Reshaping a minibinder against an E2 ubiquitin-conjugating enzyme

The surface this binder covers is built around an exposed beta strand of its target, an N-terminal E2 ubiquitin-conjugating enzyme from eukaryotes, and takes in the neighboring loops and part of a helix. The 64-residue minibinder pairs its own second strand with the target's strand and lays its second helix alongside.

Target sequence: TVFCSFDYVFLMIWIVDMEGASGTLYEGEKFQLLFKFSSRYPFDSPQVMFTGDNIPVHPHVYSNGHICLSILTEDWSPALSVQSVCLSIISMLSSCKEKRRPPDNSFYVRTCNKNPKKTKWWYHDDTC

Starting binder sequence: SQRAVRFFRGLGLEVEELYKGEMIVRVSATDPRKMERMQRFLIALLPEVREEEEAEAAANGEHQ

This is the structural model for those sequences.
């Protein structure tokens, strides 16, 4: 079980259990997504990352669980549901042809850990 | 916040209530109807949370 700090903002955290799709490199693997909603949801995107003991190895998933996927940042729309986000993440994993971390994984993880504001990086970069 | 806890527990979900109104809710991605109900409730709830946050900020942000 995971929880977040309290800072005068009512925070709602969802832990979403998911499983890799059959016929993919992630078949049989179990993952956990953390969704952190702000009070301005759905107009602000939720913060979404992998958490728990099994963070999938994927070119758009950093070893700290951060996800490089544009709908989480610049392509967010209030019309997107939590389920549609989960389906997009499953689709991202399912299209993977080779398990590897992003090429900048070590740098990203080092710099993100030193500056919490840099968590916004992983929301914005589709080219990962 | 009691209303949110009752709602999610009424759906049969695990709710871990944290200090001062934070909560963690666990759900499976394979249950789309339940996730939809959770999302509709969240969207209805958040304007109330926003109003409470604004009221607290005003009370705490008074200039001396």
């Amino acid at each position: 079980t995971v929880f977040c700090s309290f800072d005068y903002v009512f925070l709602m955290i969802w832990i979403v259990d998911m499983e890799g799709a059959s016929g993919t490199l992630y078949e049989g693997e179990k993952f956990q997504l953390l969704f952190k909603f702000s009070s301005r949801y759905p107009f602000d995107s939720p913060q979404v990352m992998f958490t728990g003991d099994n963070i999938p190895v994927h070119p758009h998933v950093y070893s700290n669980g951060h996800i490089c996927l544009s709908i989480l940042t610049e392509d967010w729309s209030p019309a997107l549901s939590v389920q549609s986000v989960c389906l997009s993440i499953i689709s991202m994993l399912s299209s993977c042809k080779e398990k590897r971390r992003p090429p900048d994984n070590s740098f990203y993880v080092r710099t993100c850990n030193k500056n919490p504001k840099k968590t916004k990086w992983w929301y914005h970069d589709d080219t990962c | 916040s009691q209303r949110a806890v009752r709602f999610f527990r009424g759906l049969g979900l695990e709710v871990e209530e944290l200090y001062k109104g934070e909560m963690i809710v666990r759900v499976s991605a394979t249950d789309p109807r339940k996730m939809e109900r959770m999302q509709r409730f969240l969207i209805a709830l958040l304007p109330e949370v926003r109003e409470e946050e604004e009221a607290e900020a005003a009370a705490n942000g008074e200039h001396q």

Binder residues Met23, Val25, Val27 and Ala29 form backbone hydrogen bonds with target Ile13, Ile15 and Asp17. From the second helix, binder Leu42 reaches into a cluster formed by target Met12, Trp14, Phe37 and Tyr41. All structures and binding effects described here are computed estimates that only experiments could confirm. Each round mutates the binder and compares the variant with the running best, initially the starting design.

Round 1 changes Glu22 to Phe on the pairing strand and Met38 to Ile on the second helix. Glu22 rests against target Leu11, and Met38 against target Trp14. Predicted binding is reduced, and the starting design stays. The variant cannot be placed reliably on the target, so its contacts offer no explanation, and either mutation could be responsible.

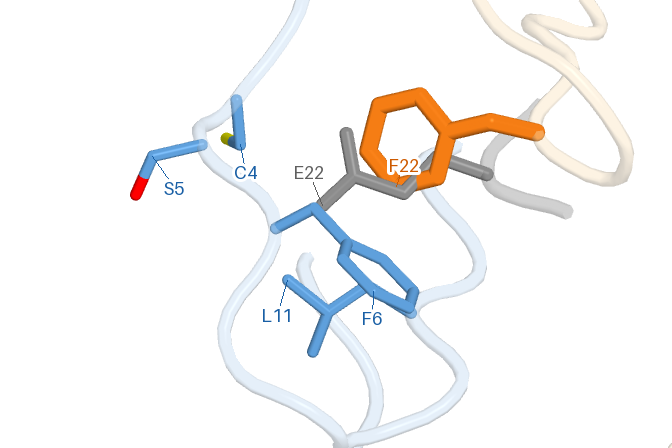
Glu22 to Phe, with the variant overlaid on the earlier pose near target Phe6 and Leu11, showing the old side chain in gray, the new one in orange and target residues in blue. These views use one predicted model apiece and draw its polar contacts as dashes; the text goes by what most predictions agree on, which may be fewer bonds.

Round 2 combines Glu22 to Trp, Met38 to Ile and Leu42 to Val. Besides the contacts with target Leu11 and Trp14, this alters the leucine seated in the target's hydrophobic cluster. The variant comes out behind in the prediction and is dropped. Again there is no trustworthy model of the complex. Valine has less reach than leucine, and beta-branched residues suit helices less well, but the bulky ring at position 22 could also be the cause.

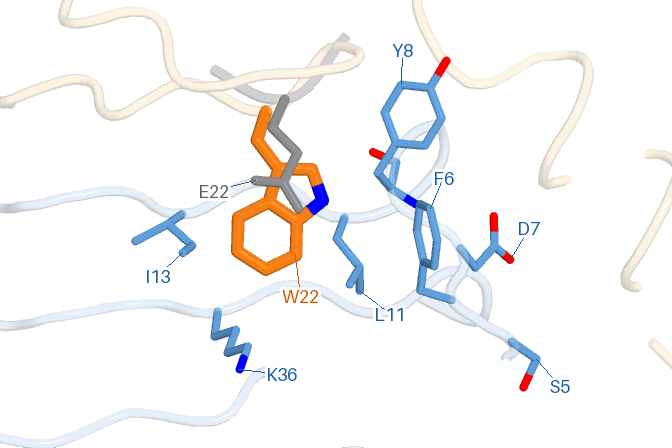
Glu22 to Trp, with target residues including Phe6, Tyr8, Leu11 and Ile13.

Round 3 tries Met23 to Leu on the strand and Leu46 to Val on the helix. The methionine lies against target Met12, and the leucine against target Ser39 and Tyr41. Predicted binding is essentially unchanged, so neither is kept. The binder shifts: Leu23 loses target Met12, Val46 adds target Leu11, and binder Ile43 leaves target Tyr41 and Pro42. Contacts gained and lost may roughly cancel.

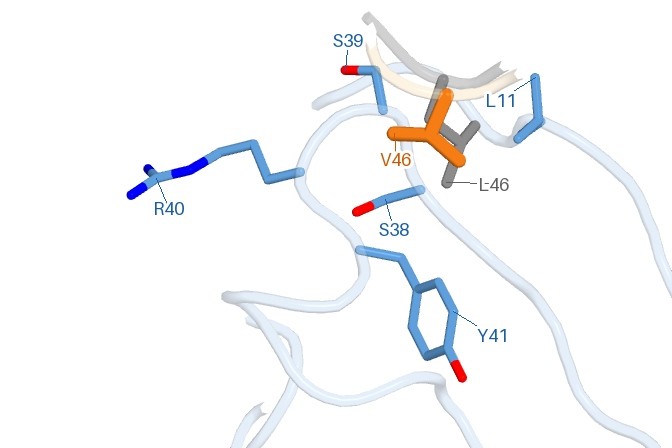
Leu46 to Val beside target Leu11, Ser39 and Tyr41.

Round 4 makes two helix mutations, Gln39 to Glu and Leu45 to Trp. Gln39 hydrogen-bonds to target Tyr41 and the backbone of target Val82, while Leu45 touches target Phe10. The result is a large predicted gain, and this variant becomes the running best. Glu39 keeps both hydrogen bonds and fits more closely against the same residues. Trp45 settles on target Met12, and binder Phe8 and Val25 now meet target Trp14. The broad indole ring plausibly completes a hydrophobic layer between the proteins, although this round alone cannot divide the credit.

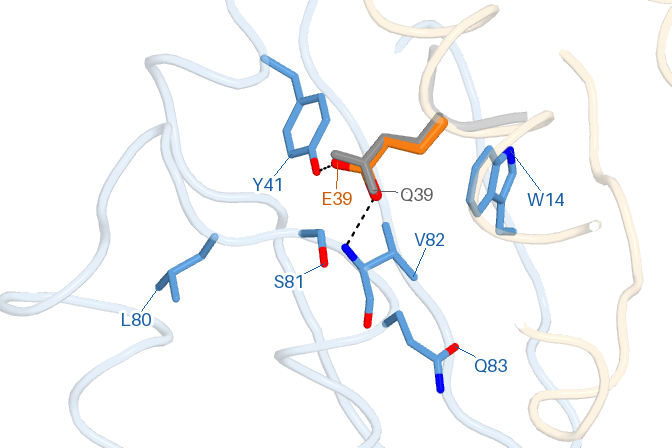
Gln39 to Glu among target Tyr41, Ser81 and Val82.

Round 5 changes Arg26 to Asn and Glu39 to Asn. On the strand, Arg26 lies over target Ile15 and forms a salt bridge with target Asp17, while Glu39 spans target Tyr41, Ser81 and Val82. Predicted binding is sharply reduced, and both mutations are discarded. Asn26 has no salt bridge and only grazes Ile15, and Asn39 holds Tyr41 alone. Asparagine seems too short at both sites, though the share of each in the loss is unknown.

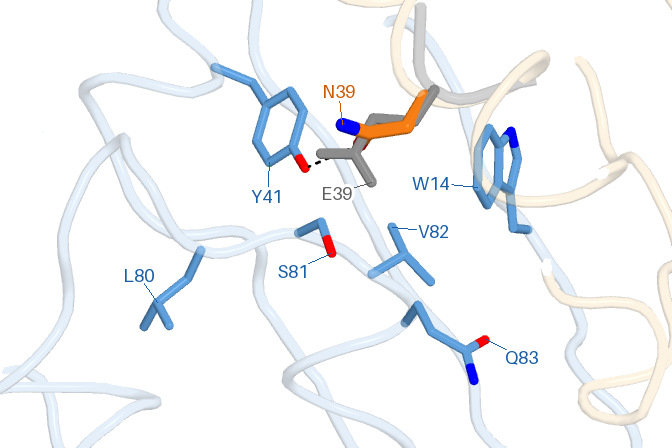
Glu39 to Asn, shown with target Tyr41, Ser81 and Val82.

Round 6 tests Glu22 to Ser alone. In the running best, this glutamate only brushes target Val9, Phe10 and Leu11. The mutation is predicted to stabilize the complex and is carried forward. Ser22 hydrogen-bonds to the backbone of target Val9 and Leu11 and nestles against the latter, while binder Leu46, Val49 and Glu53 pick up contacts with target Phe10 or Ser39. A short side chain ending in a hydroxyl can probably engage backbone groups that a long, charged one cannot.

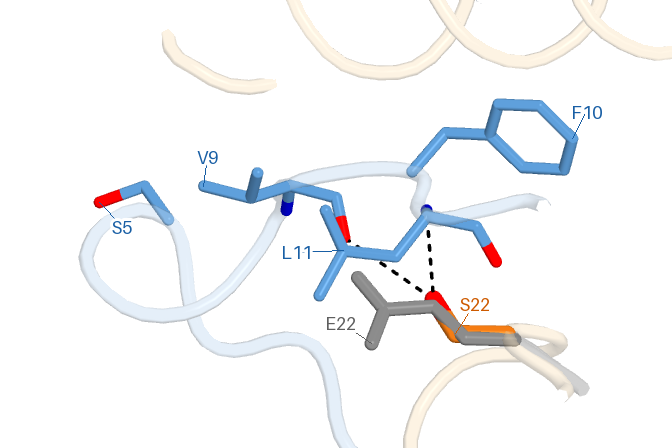
Glu22 to Ser next to target Val9, Phe10 and Leu11.

Round 7 pairs Val25 to Ala with Pro32 to Ser. The valine side chain meets target Trp14, and the proline, early in the second helix, lies just within reach of target Gln83. The prediction is about level, and the running best stands. Ala25 gives up the Trp14 contact but retains its backbone hydrogen bonds, and Ser32 remains marginal. Strand pairing may matter more at position 25 than the side chain does.

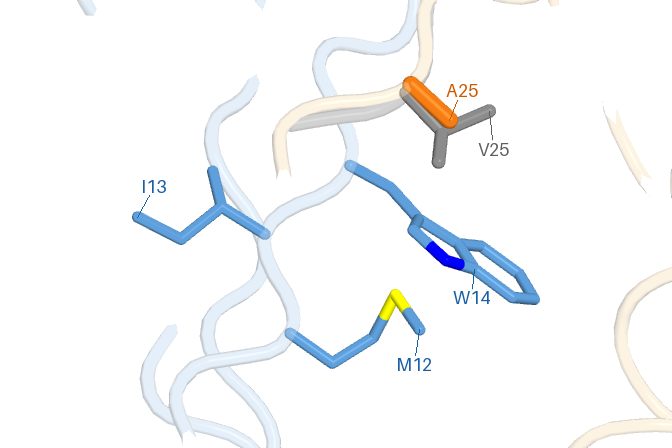
Val25 to Ala across from target Met12, Ile13 and Trp14.

Round 8 introduces Met23 to Leu, Arg26 to Phe and Ala29 to Trp. Met23 touches target Met12, Arg26 engages target Ile15 and Asp17, and Ala29, in the loop after the strand, touches target Met18. Together they give a predicted loss and are set aside. Leu23 keeps its contacts and Trp29 spreads onto target Gln83, Cys86, Leu87 and Ile90, but Phe26 cannot form the salt bridge. Losing that charge pair may outweigh the added surface, or the tryptophan may itself fit poorly.

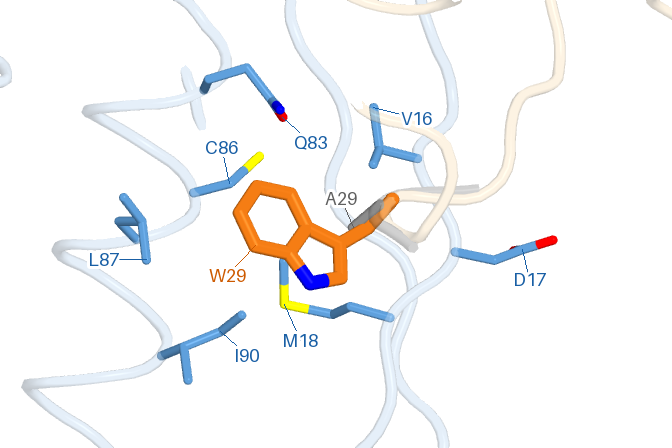
Ala29 to Trp near target Met18, Gln83, Cys86, Leu87 and Ile90.

Round 9 changes Glu62 to Leu in the binder's tail, where the glutamate has no lasting contact with the target. Predicted binding is unchanged, and the mutation is not adopted. Leucine finds no partner either, so its hydrophobic surface presumably goes unused.

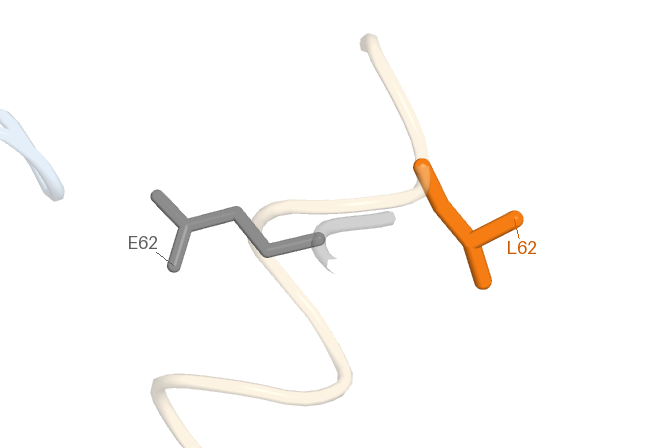
Glu62 to Leu, with the old binder overlaid on the new pose and no target residue near enough to draw.

Round 10 tries Ala29 to Leu, at the loop position that touches target Met18 and bonds to the backbone of target Asp17. The variant comes out about even in the prediction and is not retained. Leu29 additionally reaches target Cys86 and Ile90, while binder Glu39 loses its packing against target Val82. There appears to be room for leucine, but filling it brings no clear benefit in this setting.

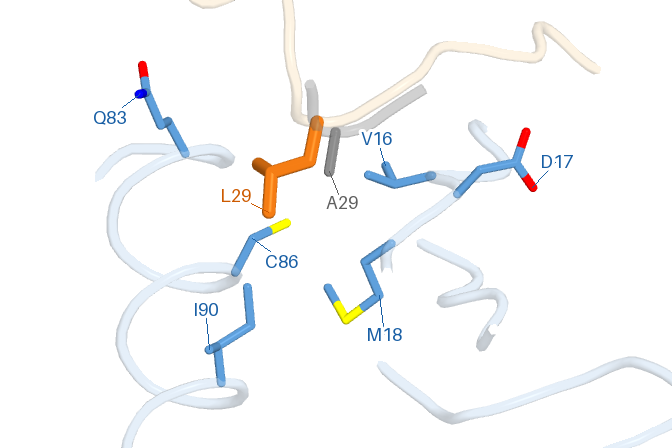
Ala29 to Leu beside target Met18, Cys86 and Ile90.

Round 11 returns Glu39 to Gln, where the glutamate contacts target Tyr41, Ser81 and Val82. There is neither a predicted gain nor a loss, so Glu39 stays. Glutamine has the same length and bonds to the same partners, suggesting that reach matters more here than charge. This reversal also points to Trp45 as the likely main contributor in round 4.

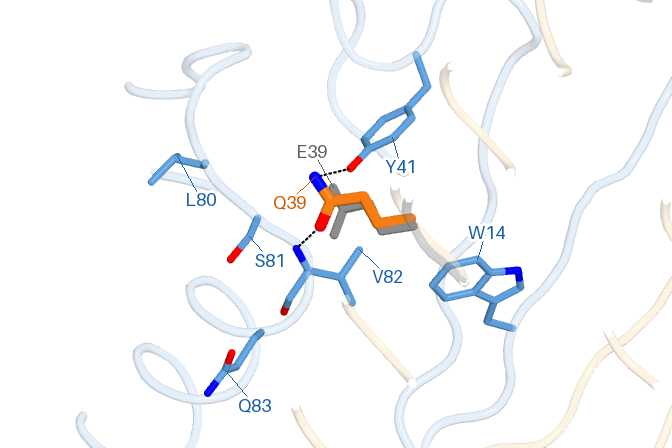
Glu39 to Gln among target Tyr41, Ser81 and Val82.

Round 12 combines Met23 to Ile with Trp45 to Leu. Both existing residues press on target Met12, and Trp45 also covers target Phe10. The pair is predicted to destabilize the complex severely and is rejected. Ile23 preserves the strand pairing and the Met12 contact, whereas Leu45 hardly reaches either target residue. Removing the large ring is the likelier cause, in keeping with round 4, though isoleucine may add a cost.

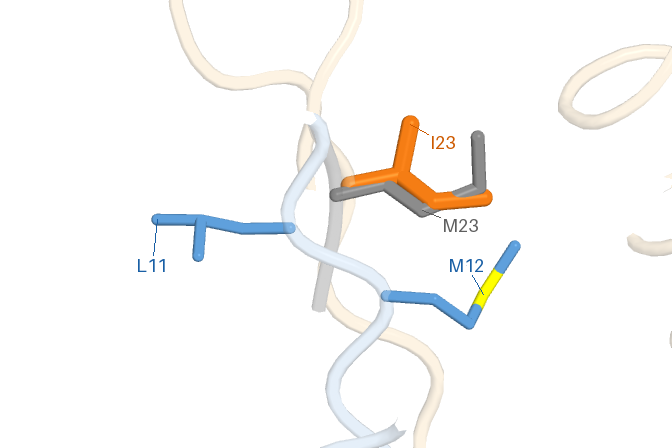
Met23 to Ile alongside target Leu11 and Met12.

Round 13 alters one face of the helix with Ile43 to Tyr, Leu46 to Tyr and Val49 to Thr. Ile43 sits on target Tyr41 and Pro42, and the other two both touch target Phe10 and Ser39, with Leu46 also meeting Tyr41. Predicted binding is reduced, leaving the running best in place. Tyr46 gains a hydrogen bond to the backbone of target Phe37, but neither tyrosine contacts target Tyr41. Thr49 disengages, and binder Glu53 loses its bond to target Ser39. Compact nonpolar side chains seem to match this surface better than the more polar trio.

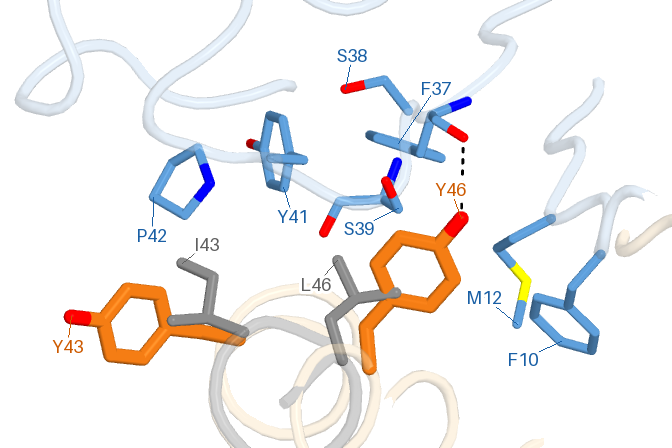
Leu46 to Tyr and Ile43 to Tyr, with target Phe10, Phe37, Ser39, Tyr41 and Pro42.

Round 14 changes Ser28 to Ala at the end of the strand, where serine skims target Val16 and Asp17. Predicted binding holds steady, and serine is kept. Alanine makes only glancing contact with Asp17, so the hydroxyl probably contributes little.

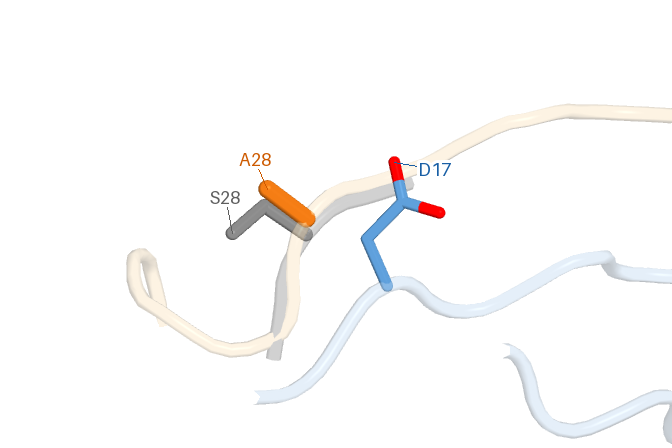
Ser28 to Ala near target Asp17.

Round 15 tries Met23 to Phe with Asn60 to Thr. Met23 rests on target Met12, while Asn60, at the far end of the helix, has no stable target contact. The variant comes out far behind in the prediction and is dropped. Thr60 also stays clear of the target, making Phe23 the stronger suspect. It keeps the same partners, so the contacts do not explain the loss, though a rigid ring may fit less easily than flexible methionine.

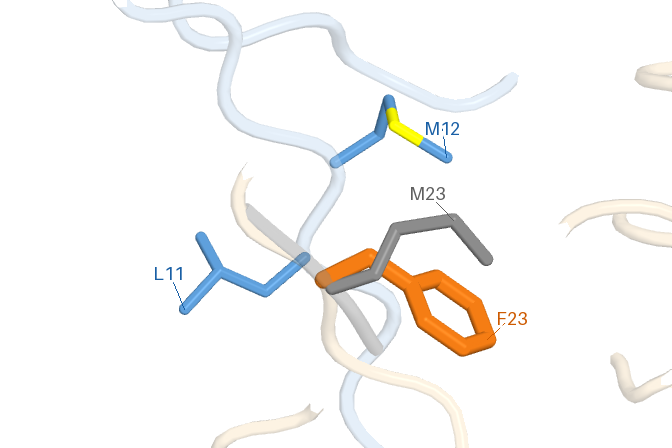
Met23 to Phe alongside target Leu11 and Met12.

Round 16 brings together Ala29 to Leu, Pro32 to Thr and Glu39 to Gln. Ala29 touches target Met18, Pro32 grazes target Gln83, and Glu39 bonds to target Tyr41 and Val82. Predicted binding is improved, and all three are carried forward. Leu29 contacts target Val16, Met18 and Cys86, Thr32 rests against Gln83, and Gln39 keeps both hydrogen bonds. Leu29 and Gln39 are each neutral alone, so the gain may come from Thr32 or from the combination seating this end of the binder against the target's helix.

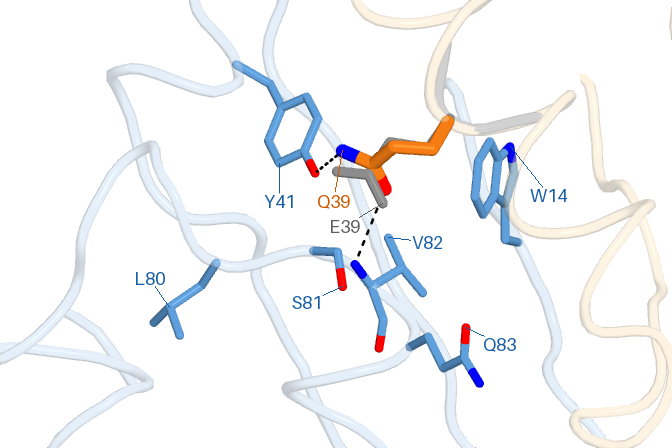
Glu39 to Gln, shown with target Tyr41, Ser81, Val82 and Gln83.

The round 16 variant is the best overall and comes out far ahead of the start in the prediction, with a confidently modelled interface. It carries Glu22 to Ser, Ala29 to Leu, Pro32 to Thr and Leu45 to Trp.

Final binder sequence: SQRAVRFFRGLGLEVEELYKGSMIVRVSLTDTRKMERMQRFLIAWLPEVREEEEAEAAANGEHQ

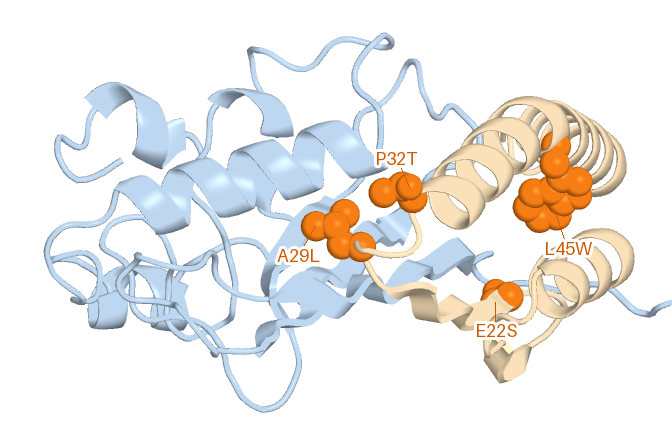
The whole final complex, with the target in pale blue, the binder in pale orange and the side chains that differ from the start as orange spheres.

Against this target, the predictions favor a binder whose residues 23 to 29 pair with the target backbone from Leu11 to Asp17, backed by a helix that covers the adjacent hydrophobic patch. The best-supported choices are a large aromatic, tryptophan, at binder position 45 over target Phe10 and Met12, and a small hydrogen-bonding serine at 22. Binder position 39 suits glutamine or glutamate, either long enough to link target Tyr41 and Val82. On the evidence of combined mutations, the predictions also favor flexible methionine at binder position 23, arginine at 26 opposite target Asp17, Leu29 together with Thr32, and the existing nonpolar residues at 38, 42, 43, 46 and 49.

The combinations that fare worse in the predictions put aromatic rings at binder positions 22, 23 or 26, shorten the side chains at 26, 39, 42 or 45, or make the helix face more polar. Extra contacts alone do not ensure a predicted gain, so added bulk is best tried where it leaves the existing hydrogen bonds, salt bridge and packing intact.